The target was a TOBE domain protein from Ruminococcus.

Target sequence: MNVFLTDVKEVNGSTIVTARNGLGKVCGIWHFDEAPIKDGTYGIEFTFGGNEDTDITEIAVVEGKRASFSTDGTTDTFTAVCEDIEEDGDGAVLYLRFSPDGLEMLAVSERGRINIGDMVRFSFPCEKVGIYPY

Starting minibinder sequence: MSAREKRRRFLRALPKHVSLRFLRIEYELRQELKGEGLSDVEFMRIVGERAEKTFSKEDLEPFREEFEKFMRELSQ

Backbone model:
């Protein structure tokens, strides 16, 4: 998805960016060799929870039809449609649709009660949200 | 071994975040190529070729051997 970088800062050796688009605002760790440019526009993808599966109890099935994301500068909250699910053993990958060009992946320790078509909501600290420009 | 089983082995050998980025590429290509009548092998080869063009050298290089093994095994 495309985002506009509104802030860039260094925190504990990491480059943290704040980005926005029509879905809202997000804060995360910049993962690219080239430094992010404030007021720049980037095509990006997210990663969630670092290299760990997310506990299913941390994911809520919610009502509503609008995907979004928001940040308070410390914690990001994401809401999206679960468009597809790939199960592998006990775990699963949720295919989360934010927009026509915004598909993001969430690895979970188990599927739980999540079904294709559900609107889901989850939160991560900004340091657990990776931002990968493409 | 089927292409699906080779894919599973390959993805399990990757760090989680790398495997998820591969799955995104696969999912998007499945939509783009829907109705083309591709075999599993043909489809997975296209996915692998797109992944090689999409990942940075830094992201793929640590797993280059696993990736090349996967691509070779698709032809067997």
């Amino acid at each position: 998805m495309n985002v506009f970088l509104t802030d860039v800062k260094e925190v504990n050796g990491s480059t943290i960016v704040t980005a926005r688009n029509g879905l809202g605002k997000v804060c995360g760790i910049w993962h690219f060799d080239e430094a992010p440019i404030k007021d720049g526009t980037y095509g990006i993808e997210f990663t969630f929870g670092g290299n760990e599966d997310t506990d299913i109890t941390e994911i809520a099935v919610v009502e509503g039809k609008r995907a979004s994301f928001s940040t308070d500068g410390t914690t990001d909250t994401f809401t999206a449609v679960c468009e597809d699910i790939e199960e592998d053993g006990d775990g699963a990958v949720l295919y989360l649709r934010f927009s026509p060009d915004g598909l993001e992946m969430l690895a979970v320790s188990e599927r739980g009660r999540i079904n294709i078509g559900d609107m889901v909501r989850f939160s991560f600290p900004c340091e657990k949200v990776g931002i990968y420009p493409y | 071994m089927s292409a699906r089983e080779k894919r599973r082995r390959f993805l399990r050998a990757l760090p989680k975040h790398v495997s998820l980025r591969f799955l995104r590429i696969e999912y998007e290509l499945r939509q783009e190529l829907k109705g083309e009548g591709l075999s599993d092998v043909e489809f997975m080869r296209i996915v692998g070729e797109r992944a090689e063009k999409t990942f940075s050298k830094e992201d793929l290089e640590p797993f280059r051997e696993e990736f090349e093994k996967f691509m070779r095994e698709l032809s067997q």

All structures and outcomes here were computed, so each statement about binding reflects a predicted interface rather than a measurement.

The first step changed the binder's H to N at position 17 and E to H at position 58, and came out ahead in the prediction. N17 gave up the histidine's contact with target Y132 but hydrogen-bonded to the backbone of target G50. H58 removed a negative charge from beside target D33. Either mutation could have helped, and the variant became the incumbent.

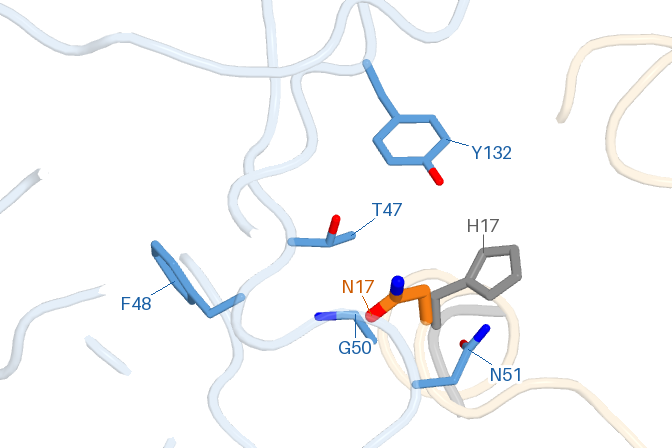
H to N at position 17 near target T47, G50, N51 and Y132, with the old side chain gray, the new one orange and target residues blue. In every panel, a dashed line is a polar contact in that particular model; the description keeps to bonds found in a majority of the models.

Step two combined R to K at position 12, R to Y at 21, Y to W at 27 and H to Q at 58. It fell far behind in the prediction, with no reliable bound arrangement. The incumbent's R12 and R21 had formed salt bridges with target D88 and E45, and tyrosine could not supply the latter, though no single cause was isolated.

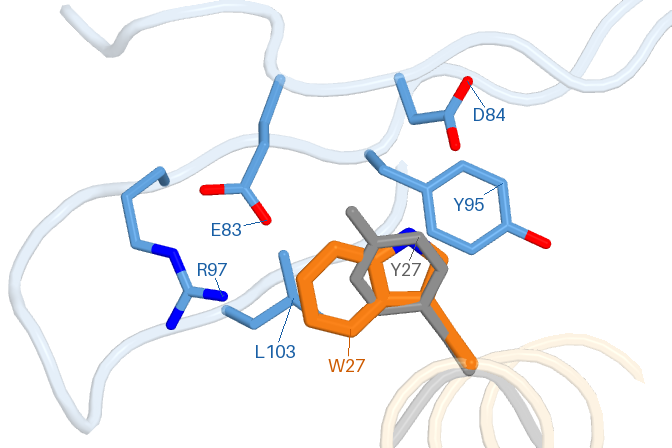
Y to W at position 27, laid onto the earlier pose near target E83, D84, Y95 and L103.

Step three, with R to L at position 12, N to E at 17, R to W at 21 and Y to W at 27, was also predicted to bind far more weakly and could not be placed with confidence. Removing two arginines and adding a glutamate probably suited this acidic surface poorly.

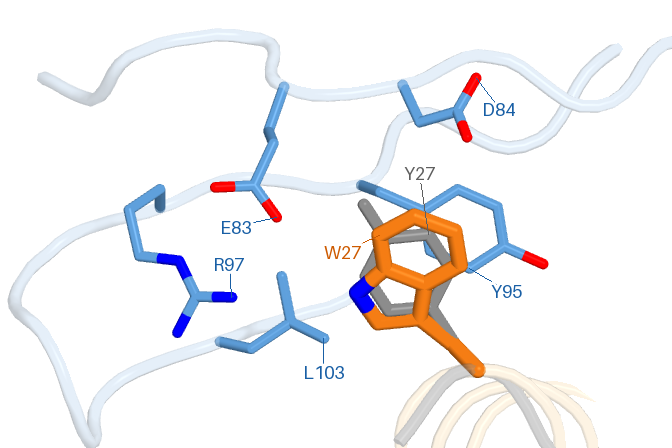
Y to W at position 27, overlaid on the earlier pose beside target E83, Y95 and L103.

Y to H at position 27, made alone in step four, was expected to hurt. Like the tyrosine, H27 hydrogen-bonded to target E83 and rested against target D84, Y95 and L103, so the contacts did not explain the loss.

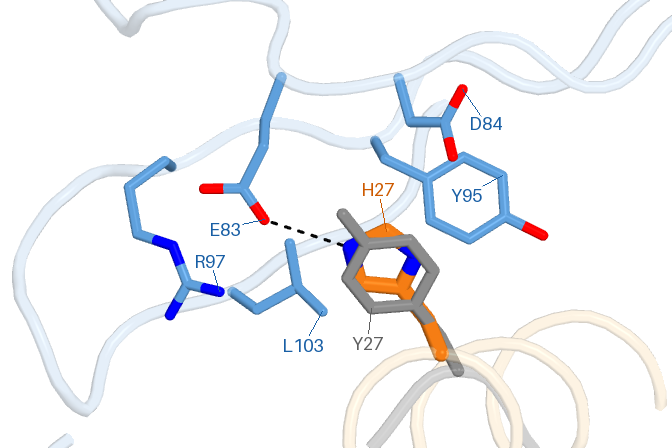
Y to H at position 27, with target E83, D84, Y95 and L103.

Step five made R to S at position 7, L to V at 20, R to Q at 24 and E to K at 26, and finished far behind in the prediction, without a dependable pose. It removed the acid near target E86, but also R7's salt bridge to that residue and R24's to target E45. Those losses may have outweighed any relief.

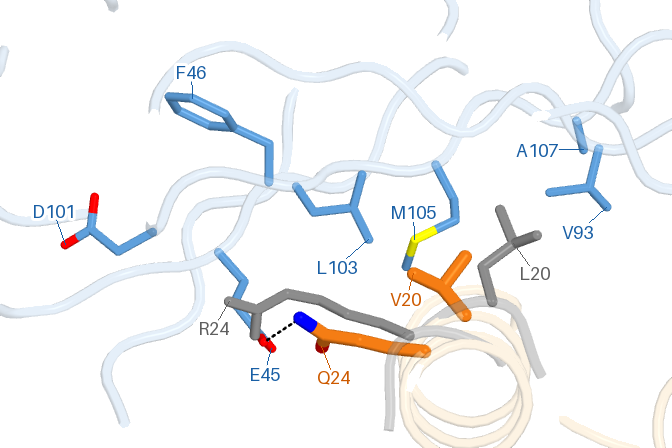
R to Q at position 24 and L to V at 20, near target E45, V93, L103 and M105.

In step six, L to N at position 20 was predicted to bind more tightly and gave a new incumbent. The leucine had lain against target V93, M105 and A107, whereas the asparagine touched only M105. Meanwhile, binder K16 gained hydrogen bonds to the backbone of target F48 and G50. Giving up hydrophobic contact apparently let the lysine settle into the target's loop, where backbone carbonyls could receive its charged tip.

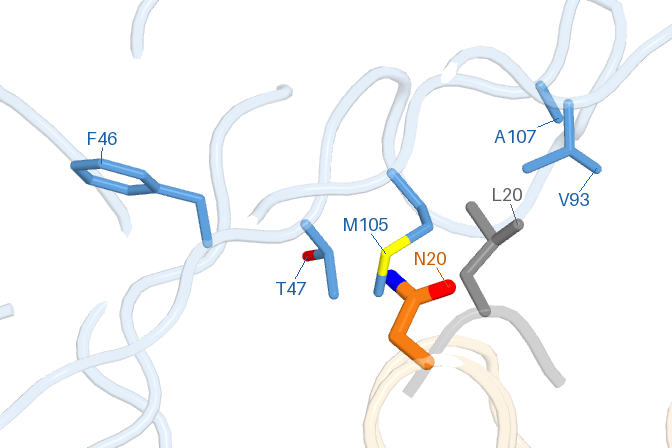
L to N at position 20, with target V93, M105 and A107.

Step seven paired N to S at position 17 with E to V at 28 and left the prediction about level, so the incumbent stayed. N17 by then touched only target Y132, as did the serine. Neither residue at position 28 made steady contact.

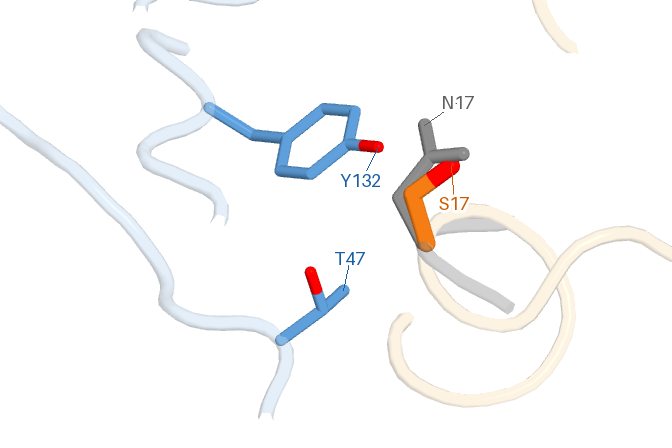
N to S at position 17, beside target T47 and Y132.

R to P at position 12 and R to F at 21 put step eight behind in the prediction. F21 lay against target E45 and Y132, but lost the arginine's salt bridge to E45 and hydrogen bond to the backbone of target P133. Binder R24 also lost its bridge to target E104. P12 made no steady contact and may have strained its helix.

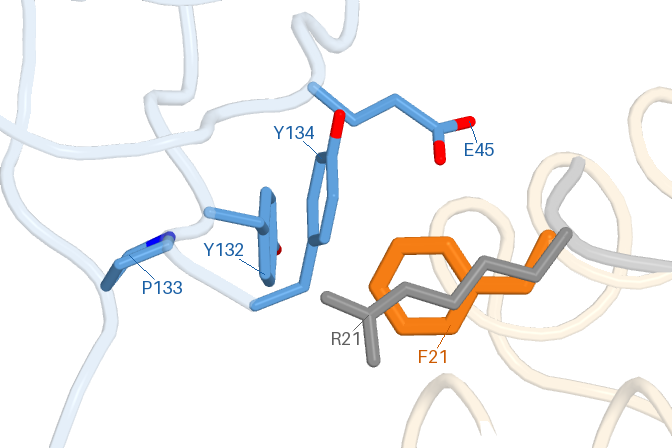
R to F at position 21, with target E45, Y132 and P133.

Step nine, R to M at position 24 with E to R at 28, was expected to hurt greatly. R24 had bridged target E45 and E104 and hydrogen-bonded to the backbone of target L103. M24 offered only nonpolar contact. R28 took over the bonds to E45 and L103, but the binder shifted and its K16 lost the bonds to target F48 and G50. An arginine one helical turn away seemed a poor substitute.

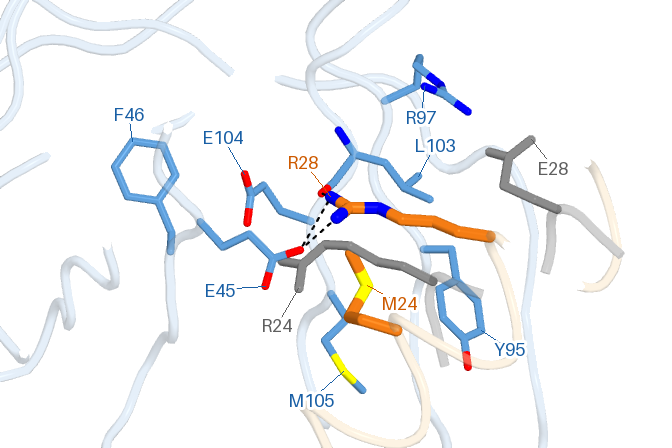
R to M at position 24 and E to R at 28, near target E45, L103, E104 and M105.

Step ten introduced R to L at position 8, K to I at 16, R to F at 24 and Y to N at 27. Predicted binding was far weaker, and no credible pose emerged. The nonpolar replacements could reproduce neither R8's salt bridge to target D88 nor the polar bonds of K16 and R24, though the blame could not be divided.

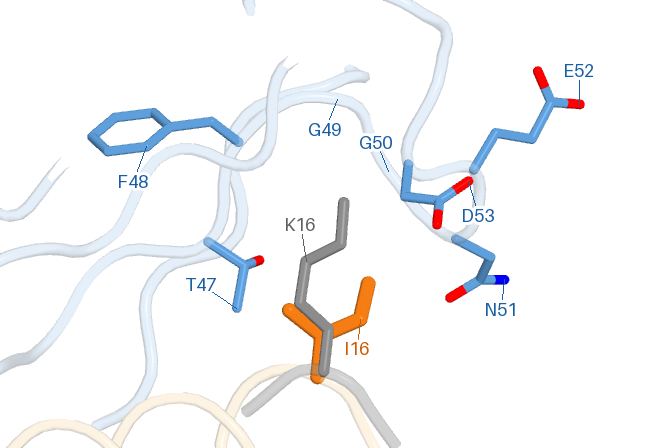
K to I at position 16, laid onto the earlier pose by target F48, G50 and E52.

With N to W at position 17 and L to V at 23, step eleven came out behind in the prediction. W17 still touched only target Y132. The shorter V23 met target Y95 instead of M105, and binder Y27 lost some contact with target E83, suggesting a less snug fit.

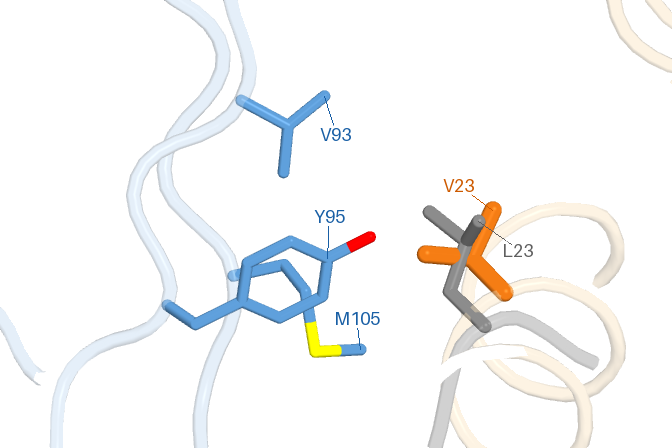
L to V at position 23, among target V93, Y95 and M105.

Step twelve changed N to M at position 20 and R to F at 24, and was predicted to bind far more weakly, its placement left uncertain. M20 replaced the small polar residue beside target M105. The likelier culprit was F24, which could not pair with target E45 and E104.

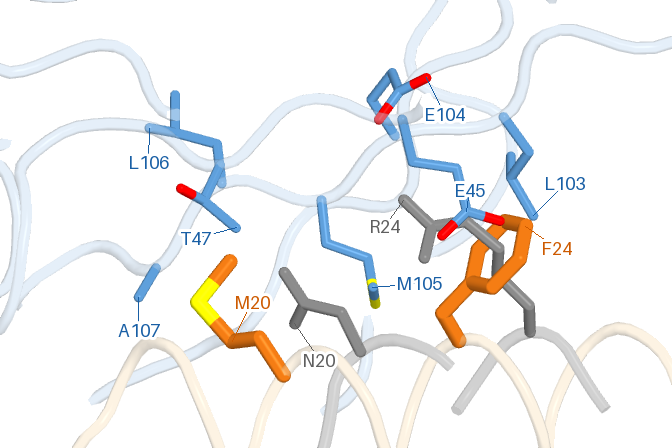
R to F at position 24 and N to M at 20, near target E45, E104 and M105.

For step thirteen, K to N at position 16 and L to I at 23, the prediction was again far worse. N16 hydrogen-bonded to target G50 and N51 but lost the lysine's bonds to the backbone of target F48 and E52, probably for want of reach and charge. I23, like valine earlier, traded target M105 for Y95.

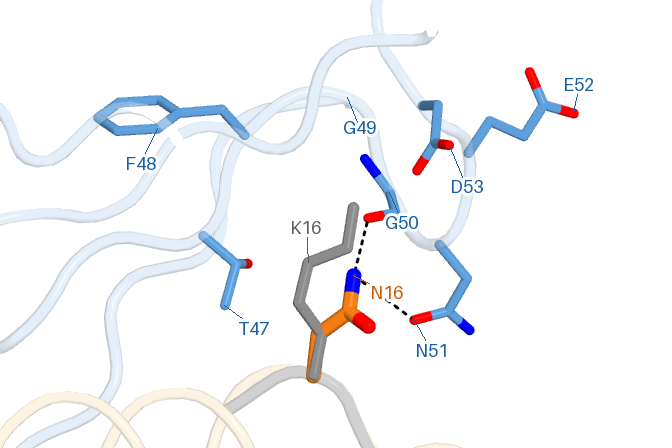
K to N at position 16, with target F48, G50, N51 and E52.

Step fourteen reverted N to H at position 17, made no real difference to the prediction and was not kept. Both residues touched target Y132, so in this background the position appeared tolerant.

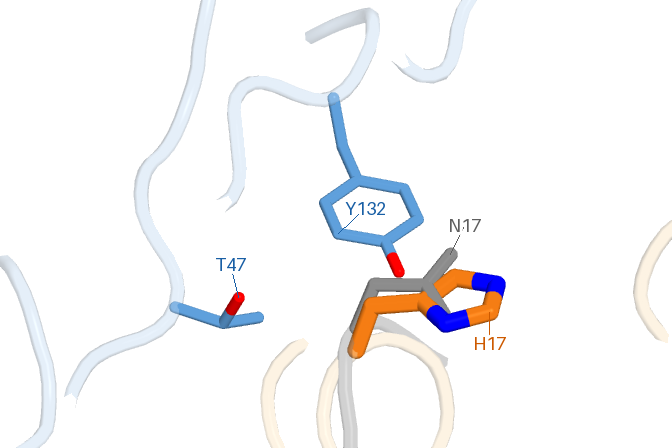
N to H at position 17, beside target T47 and Y132.

R to N at position 8 and L to W at 23, in step fifteen, were together expected to hurt. N8 held target D88 by a hydrogen bond in place of a salt bridge. W23 left target M105 and spread over E86, V93 and Y95. Its broader contact may not have repaid the lost charge.

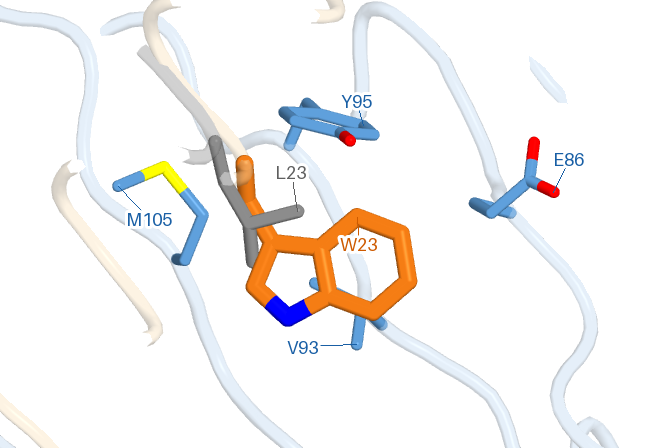
L to W at position 23, with target E86, V93, Y95 and M105.

Step sixteen brought L to R at position 23 and R to E at 30, came out ahead in the prediction and became the incumbent. R23 kept target M105, extended along V93 and Y95, and formed a salt bridge with target E86. Arginine's long stem and charged tip suited a hydrophobic patch edged by acid. It was the likelier source of the gain, since E30 sat near the like-charged target D84, though binder H58 also gained a hydrogen bond to target D33.

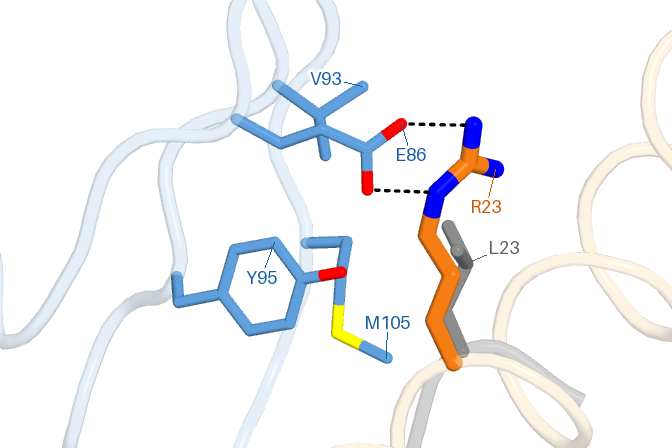
L to R at position 23, with target E86, V93, Y95 and M105.

Step seventeen repeated Y to H at position 27, and this time the prediction hardly moved. H27 preserved the hydrogen bond to target E83 and the contacts with target D84, Y95 and L103. The mutation's cost apparently depended on its background, and the incumbent stood.

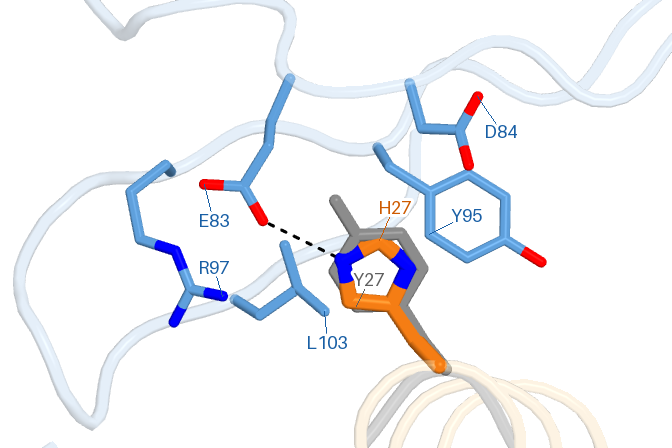
Y to H at position 27, beside target E83, D84, Y95 and L103.

Step eighteen joined R to K at position 4, Y to H at 27, E to K at 30 and L to S at 60. It was predicted to bind more tightly and was carried forward. K30 made no steady contact but removed the acid near target D84, and binder R12 gained a salt bridge to target D53. K4 only grazed target E87, and S60 had no lasting partner. Since H27 alone had been neutral, charge relief was a plausible, unproven explanation.

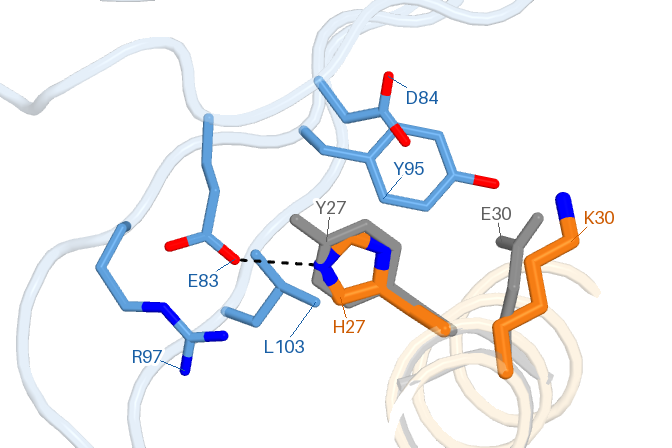
Y to H at position 27 and E to K at 30, near target E83, D84 and Y95.

In step nineteen, R to P at position 8 came out behind in the prediction. R8 had lain against target D88 and G89 and formed a salt bridge with D88, which proline scarcely reached. Binder R12 lost its bridge to target D53 and binder K16 its bond to target E52, so a disturbed helix may have added to the cost.

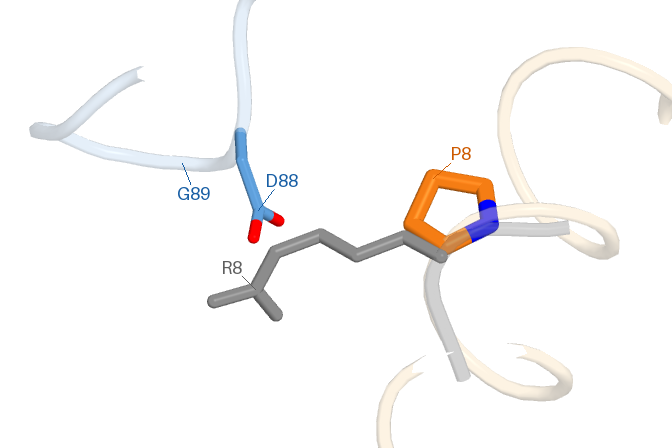
R to P at position 8, with target D88 and G89.

The best design was therefore the incumbent from step eighteen, predicted to bind far more tightly than the start, with a confidently modelled interface.

Final sequence: MSAKEKRRRFLRALPKNVSNRFRRIEHELKQELKGEGLSDVEFMRIVGERAEKTFSKHDSEPFREEFEKFMRELSQ

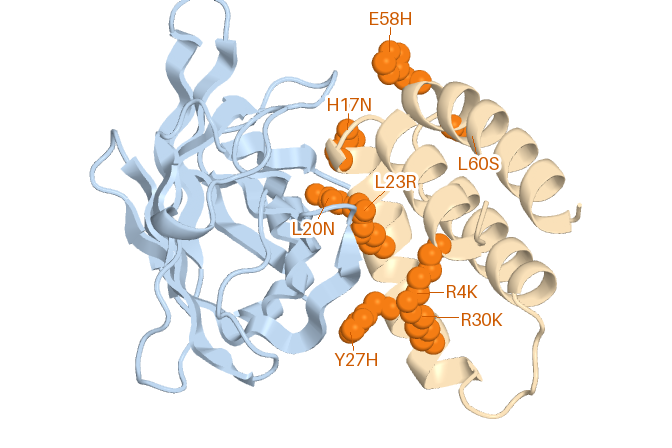
The final complex, with the target pale blue, the binder pale orange and side chains that differ from the start as orange spheres.

The predictions favored long, positively charged side chains matched to this target's acids. On the binder's first helix, R7, R8 and R12 paired with target E86, D88 and D53. On the second, K16 bonded to the backbone of target F48, G50 and E52, R21 paired with target E45, and R24 with E45 and E104. Every variant that replaced K16, R21 or R24 fell behind, although each carried other mutations.

Around target M105, the predictions preferred asparagine to leucine at binder position 20, and favored an arginine at 23 that covered the hydrophobic patch and reached target E86. Position 27 accepted a ring able to hydrogen-bond to target E83, with tyrosine the more consistent choice, while 17 tolerated N, S or H. They argued against proline in the first helix, against trading the charged anchors for neutral side chains and, more tentatively, against binder acids beside target D33 or D84.